# Fitting a nanobody to an SgcJ/EcaC family oxidoreductase

The site on this bacterial SgcJ/EcaC family oxidoreductase posed a mixed chemical problem. Acidic side chains, which are costly to remove from water, lay beside greasy leucines on a helical surface, with strand and loop residues nearby. A nanobody had to accommodate both kinds of chemistry. All structures and outcomes here were computed rather than measured.

Target sequence: MAVEKLYDDAWNQGDAGMLSSFFTPDAVIINPHGEVVEGRDEFKDLMGSLFLSRFKGSIHESKILRIHFLQGGVAVVDGEATVTEMSEQGDRSVTVVRFTDVMVKDSGRWLISDTRAYVFAPNQQS

Starting nanobody: QVQLVESGGGLVQAEGSLRLSCLVSGDDFGYSLLGWYRQAPGKQREFVARINVLGKAKYADSVRGRFTISKDNSKKTLYLQMGSLQPEDTAVYYCRLLSIIAYWGQGTQVTVSS

Predicted structure:
Amino acid sequence: MAVEKLYDDAWNQGDAGMLSSFFTPDAVIINPHGEVVEGRDEFKDLMGSLFLSRFKGSIHESKILRIHFLQGGVAVVDGEATVTEMSEQGDRSVTVVRFTDVMVKDSGRWLISDTRAYVFAPNQQS
Amino acid sequence: QVQLVESGGGLVQAEGSLRLSCLVSGDDFGYSLLGWYRQAPGKQREFVARINVLGKAKYADSVRGRFTISKDNSKKTLYLQMGSLQPEDTAVYYCRLLSIIAYWGQGTQVTVSS
């Protein structure tokens, strides 16, 4: 599905405007730490600051695992995203998260109305 | 450890003004999304204003034109200038610093009497 590739491209260019454009204006985004971002504009502002700091130069790669079409132009998309970061010391870190998107078709275009990003619980070995 | 400490709340008459301050310690103030929220008794916490890393502000419709958010990066302080206050602005006001994790202050009470 082309939307995930366009999303990756926007992230990899650090383009918060383009990245946020894939969301509905009133979208709700929850990250793996449980923090809630309410609305396209807040997400744009947040990602703009992260692309100047923590996510500067980072690489986002996603793949779709499942698409479940519902009635009324709604879809539930499950996927996996990998974010690769490079520290100032040259250390590479890779974060793998799962995501579930609720998408709505609006004027012939699929937009994300809700994103939940999460990780599975670890083994009980610490 | 990031800490946020609000100040400047109090009792004010309708149509009055207050300036809230939020001193931030222990994090990268200049690269975080900063904002003010408020919670009236029995209501959910609601957005008031935010300011991005470039200094661009956004406001809830209910406060646009009356409140001004600003920041001073050198003092690591976020401000909310509140004008034309009305009784419905009565709430506890919280500052928030958001990156991957959100940090919240303890809140400061603003009470607007008629």

Residues are numbered sequentially along each chain, not by an antibody scheme. Each variant was made from, and compared with, the best design so far, called the parent.

## 1. I100H

Under I100H, the interface was predicted to become weaker. In the binder's CDR3 loop, Ile100 had nestled against target His33, Leu50, Arg54 and Phe55. Histidine kept the backbone hydrogen bond to target Asn31 and added a bond to Arg54, but packed only against that arginine. The new bond apparently could not repay the lost hydrophobic contact.

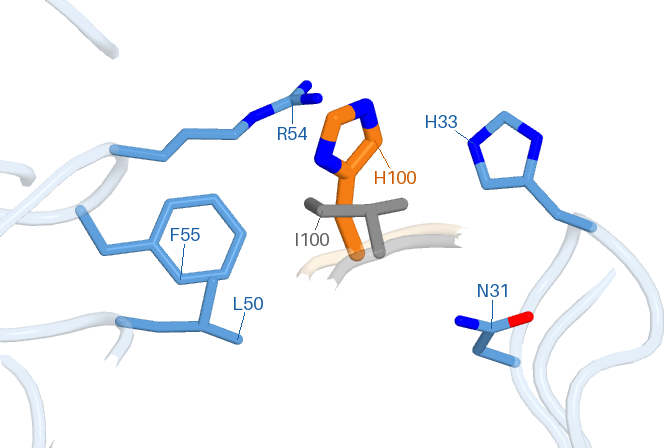
I100H, with the old side chain gray, the new one orange, and target Asn31, His33, Leu50, Arg54 and Phe55 blue. Only one of the repeated predictions is pictured each time, with dashes for its possible hydrogen bonds; the discussion ignores those that don't recur across predictions.

## 2. R96D+L98E

Binding was modelled for R96D+L98E, which hurt it greatly. In CDR3, Arg96 had formed a salt bridge with target Glu42, and Leu98 had touched target Leu46. The variant could not be placed reliably, plausibly because two new carboxylates faced an acidic helix.

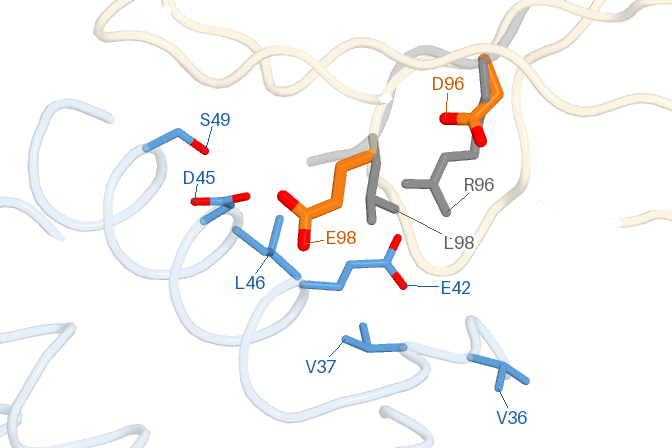
R96D+L98E overlaid on the parent's pose, near target Glu42, Asp45 and Leu46.

## 3. Y31S+V53T

Y31S+V53T seemed to hurt predicted binding. Tyr31 in CDR1 had rested on target Leu52 and Ser53, whereas serine only grazed target Ser49 and Ser53. In CDR2, Thr53 kept valine's contact with target Ser49. Losing the ring may have mattered, but the changes were not separated.

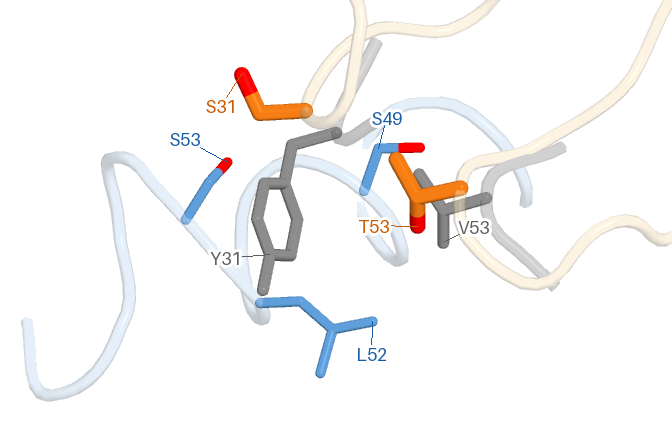
Y31S+V53T beside target Ser49, Leu52 and Ser53.

## 4. L98I+I100L

With L98I+I100L, the computed interface became much weaker. These CDR3 positions had covered target Leu46, Leu50 and Phe55, and no dependable arrangement emerged afterward. Both changes preserved size and hydrophobicity, suggesting that branching mattered at one or both positions.

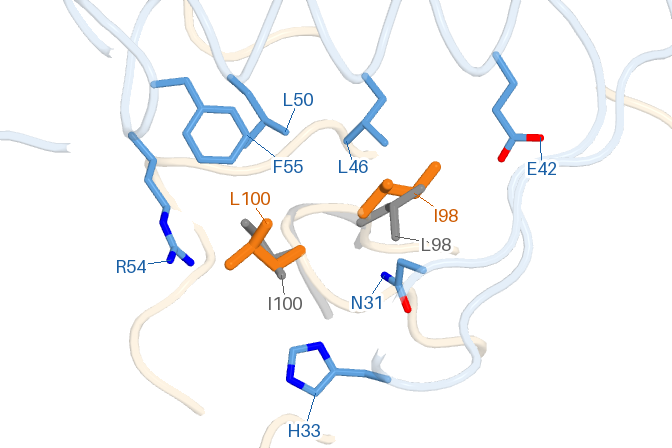
L98I+I100L with target His33, Leu46, Leu50 and Phe55.

## 5. N52S+I100E

Binding was computed for N52S+I100E and fell sharply. Asn52 in CDR2 had hydrogen-bonded to target Asp45, while binder Ile100 lay against target Leu50 and Phe55. The new complex was uncertain. Serine may have been too short, or glutamate too costly to bury.

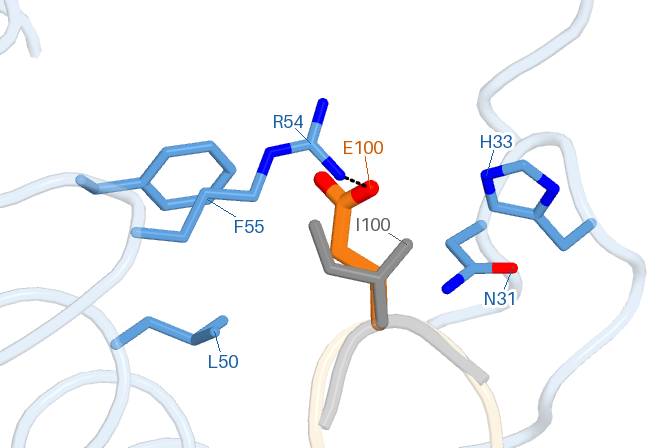
I100E among target Asn31, His33, Leu50, Arg54 and Phe55.

## 6. L33Q

L33Q appeared to damage predicted binding severely. Leu33 in CDR1 had pressed against target Asp45 and Leu46, and glutamine left no trustworthy pose. A polar amide was probably a poor replacement for a nonpolar surface against this helix.

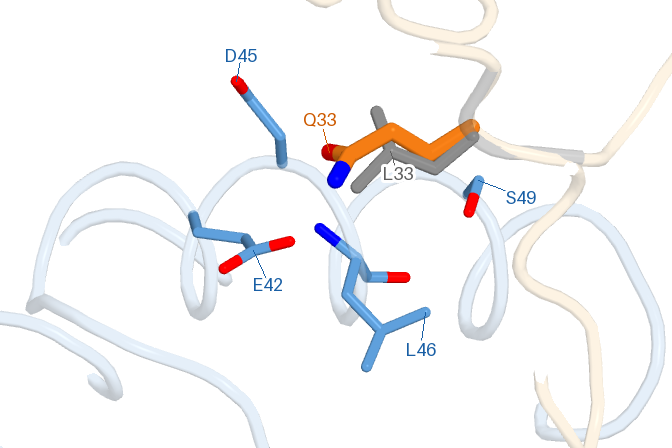
L33Q superimposed on the parent's pose, beside target Asp45 and Leu46.

## 7. R50K

Under R50K, the interface was expected to weaken. Arg50 in CDR2 had engaged the target through a salt bridge to Asp45, a hydrogen bond to the Asp41 backbone and packing against Glu42. Lysine merely brushed Glu42. Binder Leu33 gained contact with target Ser49, but binder Asn52 and Lys58 lost their links to target Asp45 and Asp41, respectively. Charge alone seemed insufficient without arginine's reach and multiple hydrogen-bond donors.

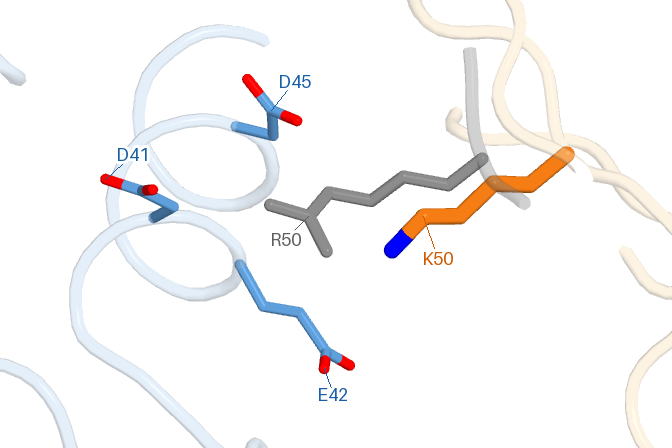
R50K facing target Asp41, Glu42 and Asp45.

## 8. L33I+I100R

Binding was modelled for L33I+I100R, which impaired it badly. Binder Leu33 had met target Leu46, and binder Ile100 the patch around target Phe55. No reliable contacts remained to inspect, so altered branching, a bulky charge or both could have been responsible.

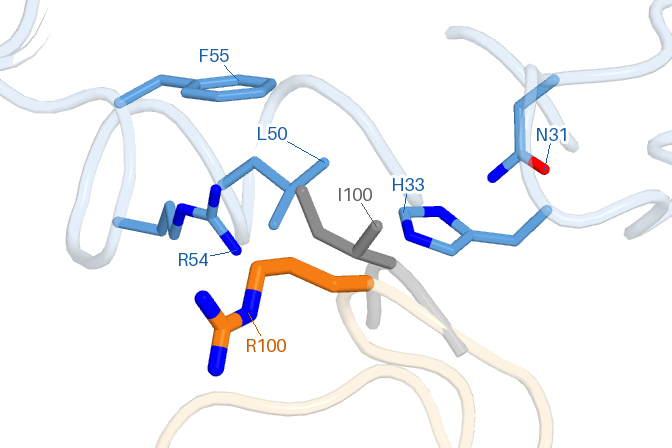
I100R overlaid on the parent's pose, near target Leu50, Arg54 and Phe55.

## 9. I100V

I100V seemed to help predicted binding, and this variant became the parent. Valine retained the backbone bond to target Asn31 and the packing against target Leu50, Arg54 and Phe55, giving up His33. A smaller, still beta-branched hydrophobe may have fitted more comfortably, although the contacts alone did not explain the gain.

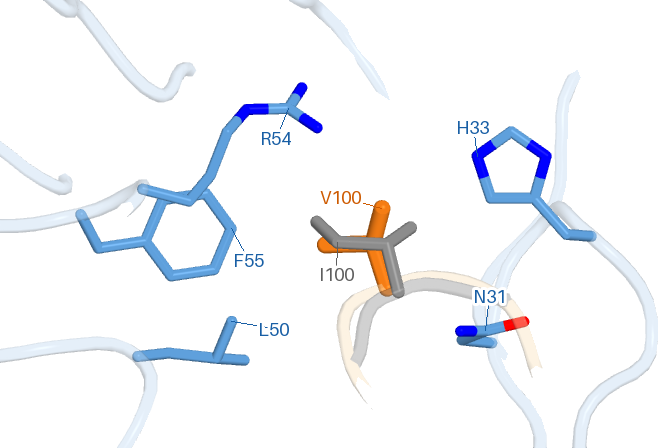
I100V with target Asn31, His33, Leu50, Arg54 and Phe55.

## 10. R50K+S99I

With R50K+S99I, the modelled interface became far weaker. Binder Arg50 had paired with target Asp45, while Ser99 in CDR3 had skimmed target Leu46 and Leu50. The variant's placement was unresolved. Lysine had already been unfavorable in the earlier parent, and isoleucine may have added crowding.

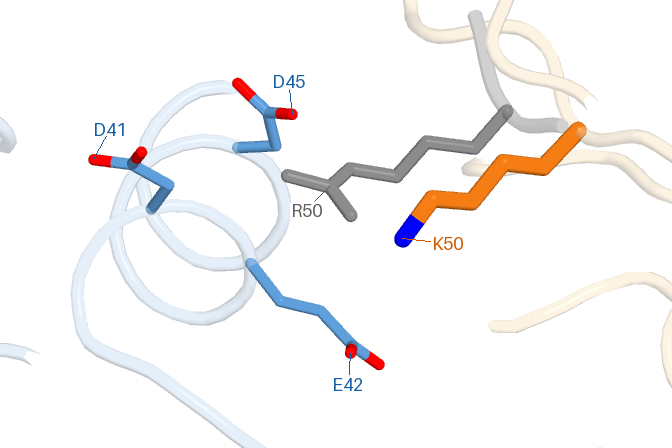
R50K alongside target Asp41, Glu42 and Asp45.

## 11. L33Y+L98M

Binding was computed for L33Y+L98M and suffered heavily. The two binder leucines had shared target Leu46, and their replacements yielded no convincing complex. Tyrosine's bulk or methionine's flexibility might have disturbed that shared packing.

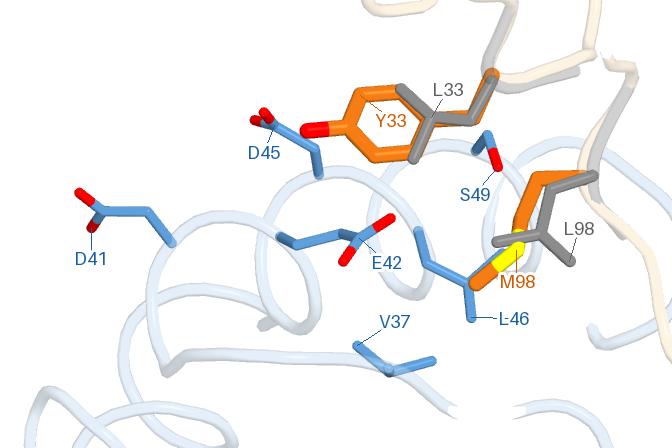
L33Y+L98M placed on the parent's pose, around target Asp45 and Leu46.

## 12. R50G

R50G looked very harmful to predicted binding. Glycine removed the CDR2 side chain that had touched target Glu42 and paired with target Asp45, and no secure pose resulted. Together with the lysine result, this suggested that arginine anchored the binder to the acidic helix.

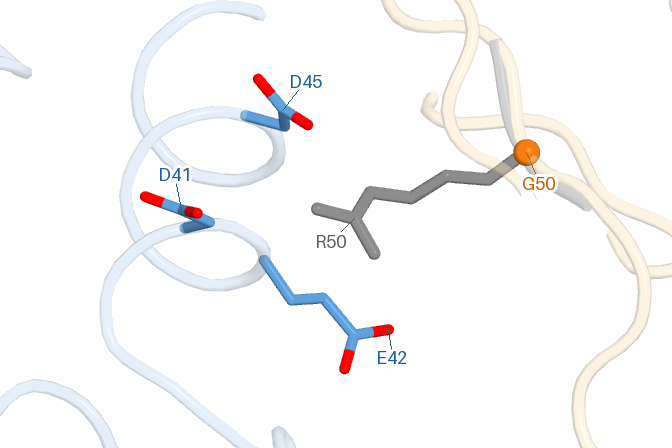
R50G overlaid on the parent's pose, opposite target Asp41, Glu42 and Asp45.

## 13. Y31I+I101T

Under Y31I+I101T, the predicted interface weakened. Binder Ile31 kept contact with target Ser53 and gained a backbone hydrogen bond to target Ser49, but lost tyrosine's contact with target Leu52. In CDR3, Thr101 touched target His33 as isoleucine had. Both tyrosine replacements thus lost Leu52, a possible cause, though neither was tested alone.

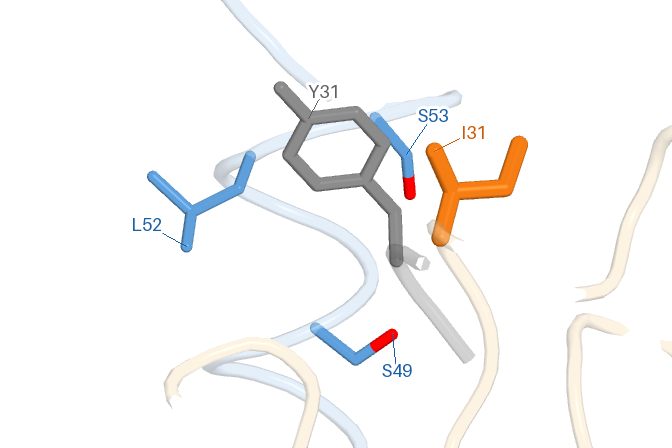
Y31I next to target Ser49, Leu52 and Ser53.

## 14. L54E+I101R

Binding was modelled for L54E+I101R, which helped it, and both changes were carried forward. Binder Arg101 preserved the packing against target His33 and added a hydrogen bond to it. Position 54 in CDR2 made no persistent target contact before or after. Arginine's long stem and polar tip offered a plausible explanation, but a contribution from Glu54 could not be excluded.

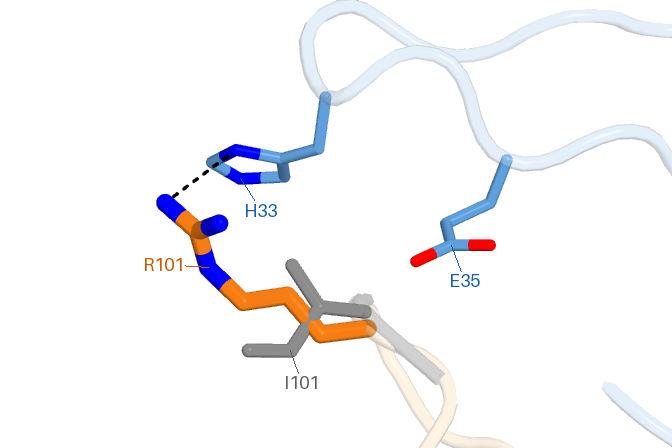
I101R beside target His33 and Glu35.

## 15. L98E

L98E seemed to reduce predicted binding. Glutamate still lay against target Leu46, as leucine had, but brought its negative charge close to target Glu42. Repulsion between the carboxylates was the likely cost.

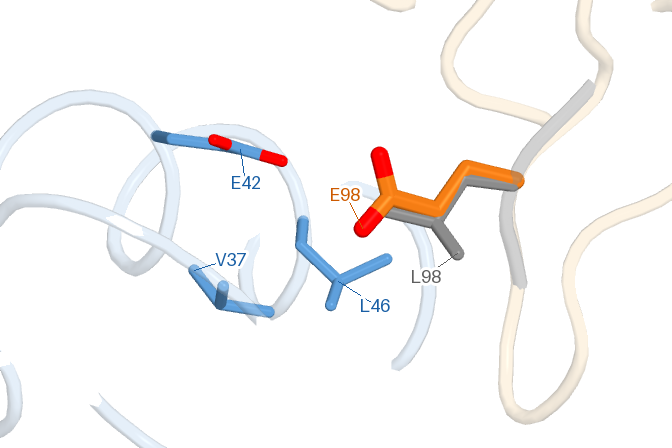
L98E near target Val37, Glu42 and Leu46.

## 16. S99F+R101S

With S99F+R101S, the interface was predicted to become much weaker. Binder Ser99 had lightly touched target Leu46 and Leu50, and binder Arg101 had bonded to target His33. The new geometry was unreliable. Phenylalanine may have crowded CDR3, while serine probably lacked arginine's reach.

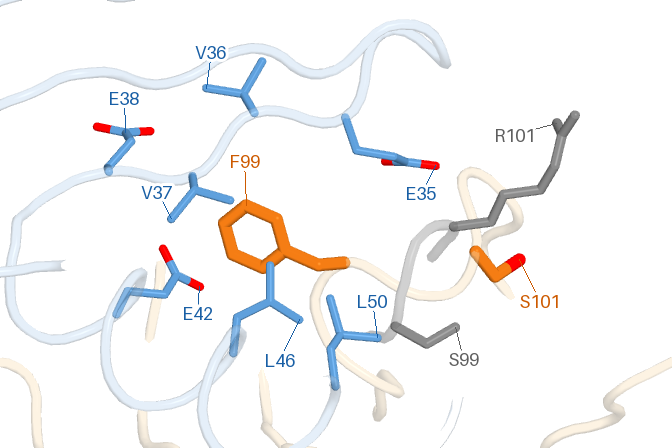
S99F+R101S superimposed on the parent's pose, with target Glu35, Leu46 and Leu50.

## 17. R96Q

Binding was computed for R96Q, which hurt it. Neutral glutamine lost the salt bridge to target Glu42 and found no lasting partner. Binder Arg50 and Lys58 also lost their bridges to target Asp45 and Asp41, and binder Tyr31 left target Ser53. Arg96 may therefore have helped position the whole binding face.

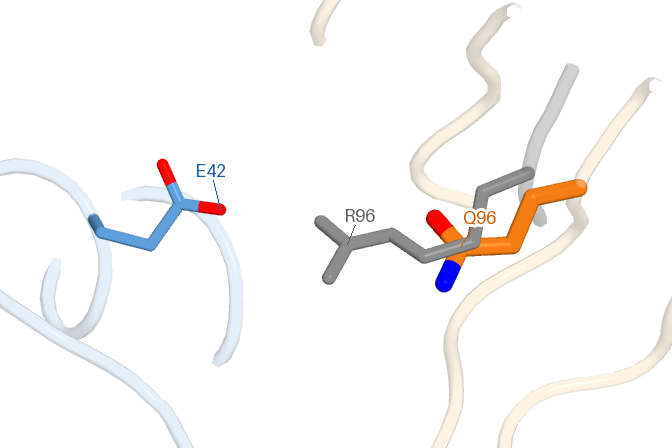
R96Q opposite target Glu42.

## 18. G30A+L98F

G30A+L98F appeared to improve predicted binding, and both changes were kept. Ala30 in CDR1, like glycine, had no stable target contact, and Phe98 only grazed target Glu42 and Leu46, replacing leucine's firmer contact with Leu46.

Elsewhere, binder Tyr31 and Leu33 gained backbone hydrogen bonds to target Ser49, and binder Arg96 switched from target Glu42 to Glu35. Binder Tyr31 and Val100 lost their packing against target Ser53 and Leu50, respectively. The gain may have come from this reseating, and neither change could be credited alone.

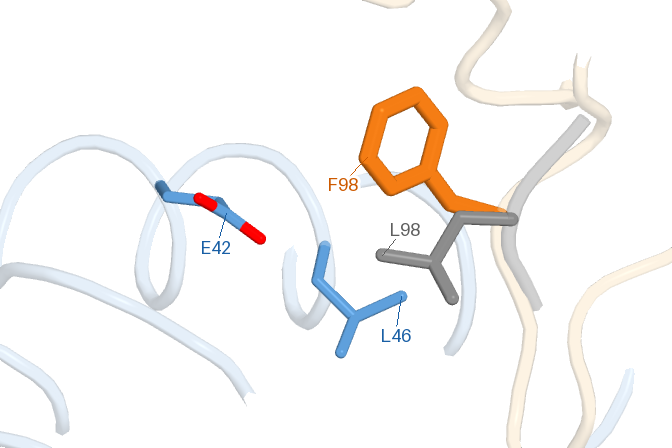
L98F beside target Glu42 and Leu46.

## What this target wants from a binder

The best design carried G30A+L54E+L98F+I100V+I101R. Its interface was confidently modelled, and it was predicted to bind far better than the starting nanobody.

Final sequence: QVQLVESGGGLVQAEGSLRLSCLVSGDDFAYSLLGWYRQAPGKQREFVARINVEGKAKYADSVRGRFTISKDNSKKTLYLQMGSLQPEDTAVYYCRLFSVRAYWGQGTQVTVSS

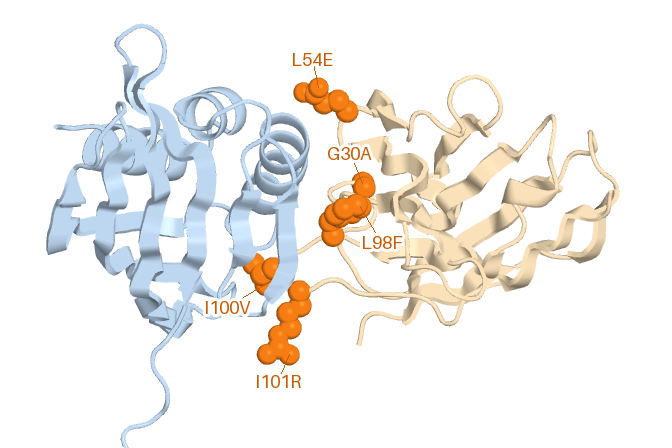
The whole final complex, with the target pale blue, the binder pale orange and side chains differing from the start as orange spheres.

The predictions favored arginines facing the target's acids: binder Arg50 at target Asp45, supported by binder Asn52, and binder Arg96 at target Glu42 or Glu35. Along the target's helical surface, they favored nonpolar or aromatic side chains, with binder Leu33 against target Leu46 and binder Tyr31 and Val53 against target Leu52.

In CDR3, the preferred residues were a compact valine at 100 against target Phe55, arginine at 101 against target His33, and phenylalanine at 98, although the latter two each arrived with another change. Backbone hydrogen bonds completed the interface, joining binder Tyr31 and Leu33 to target Ser49, and binder Val100 and Ala102 to target Asn31 and Glu35, respectively.

The predictions disfavored replacing binder Arg50 or Arg96, putting polar side chains at 33 or 100, and placing an acid at 98. Enlarging binder Ser99 or replacing Tyr31 also fared poorly, though only paired changes tested those ideas.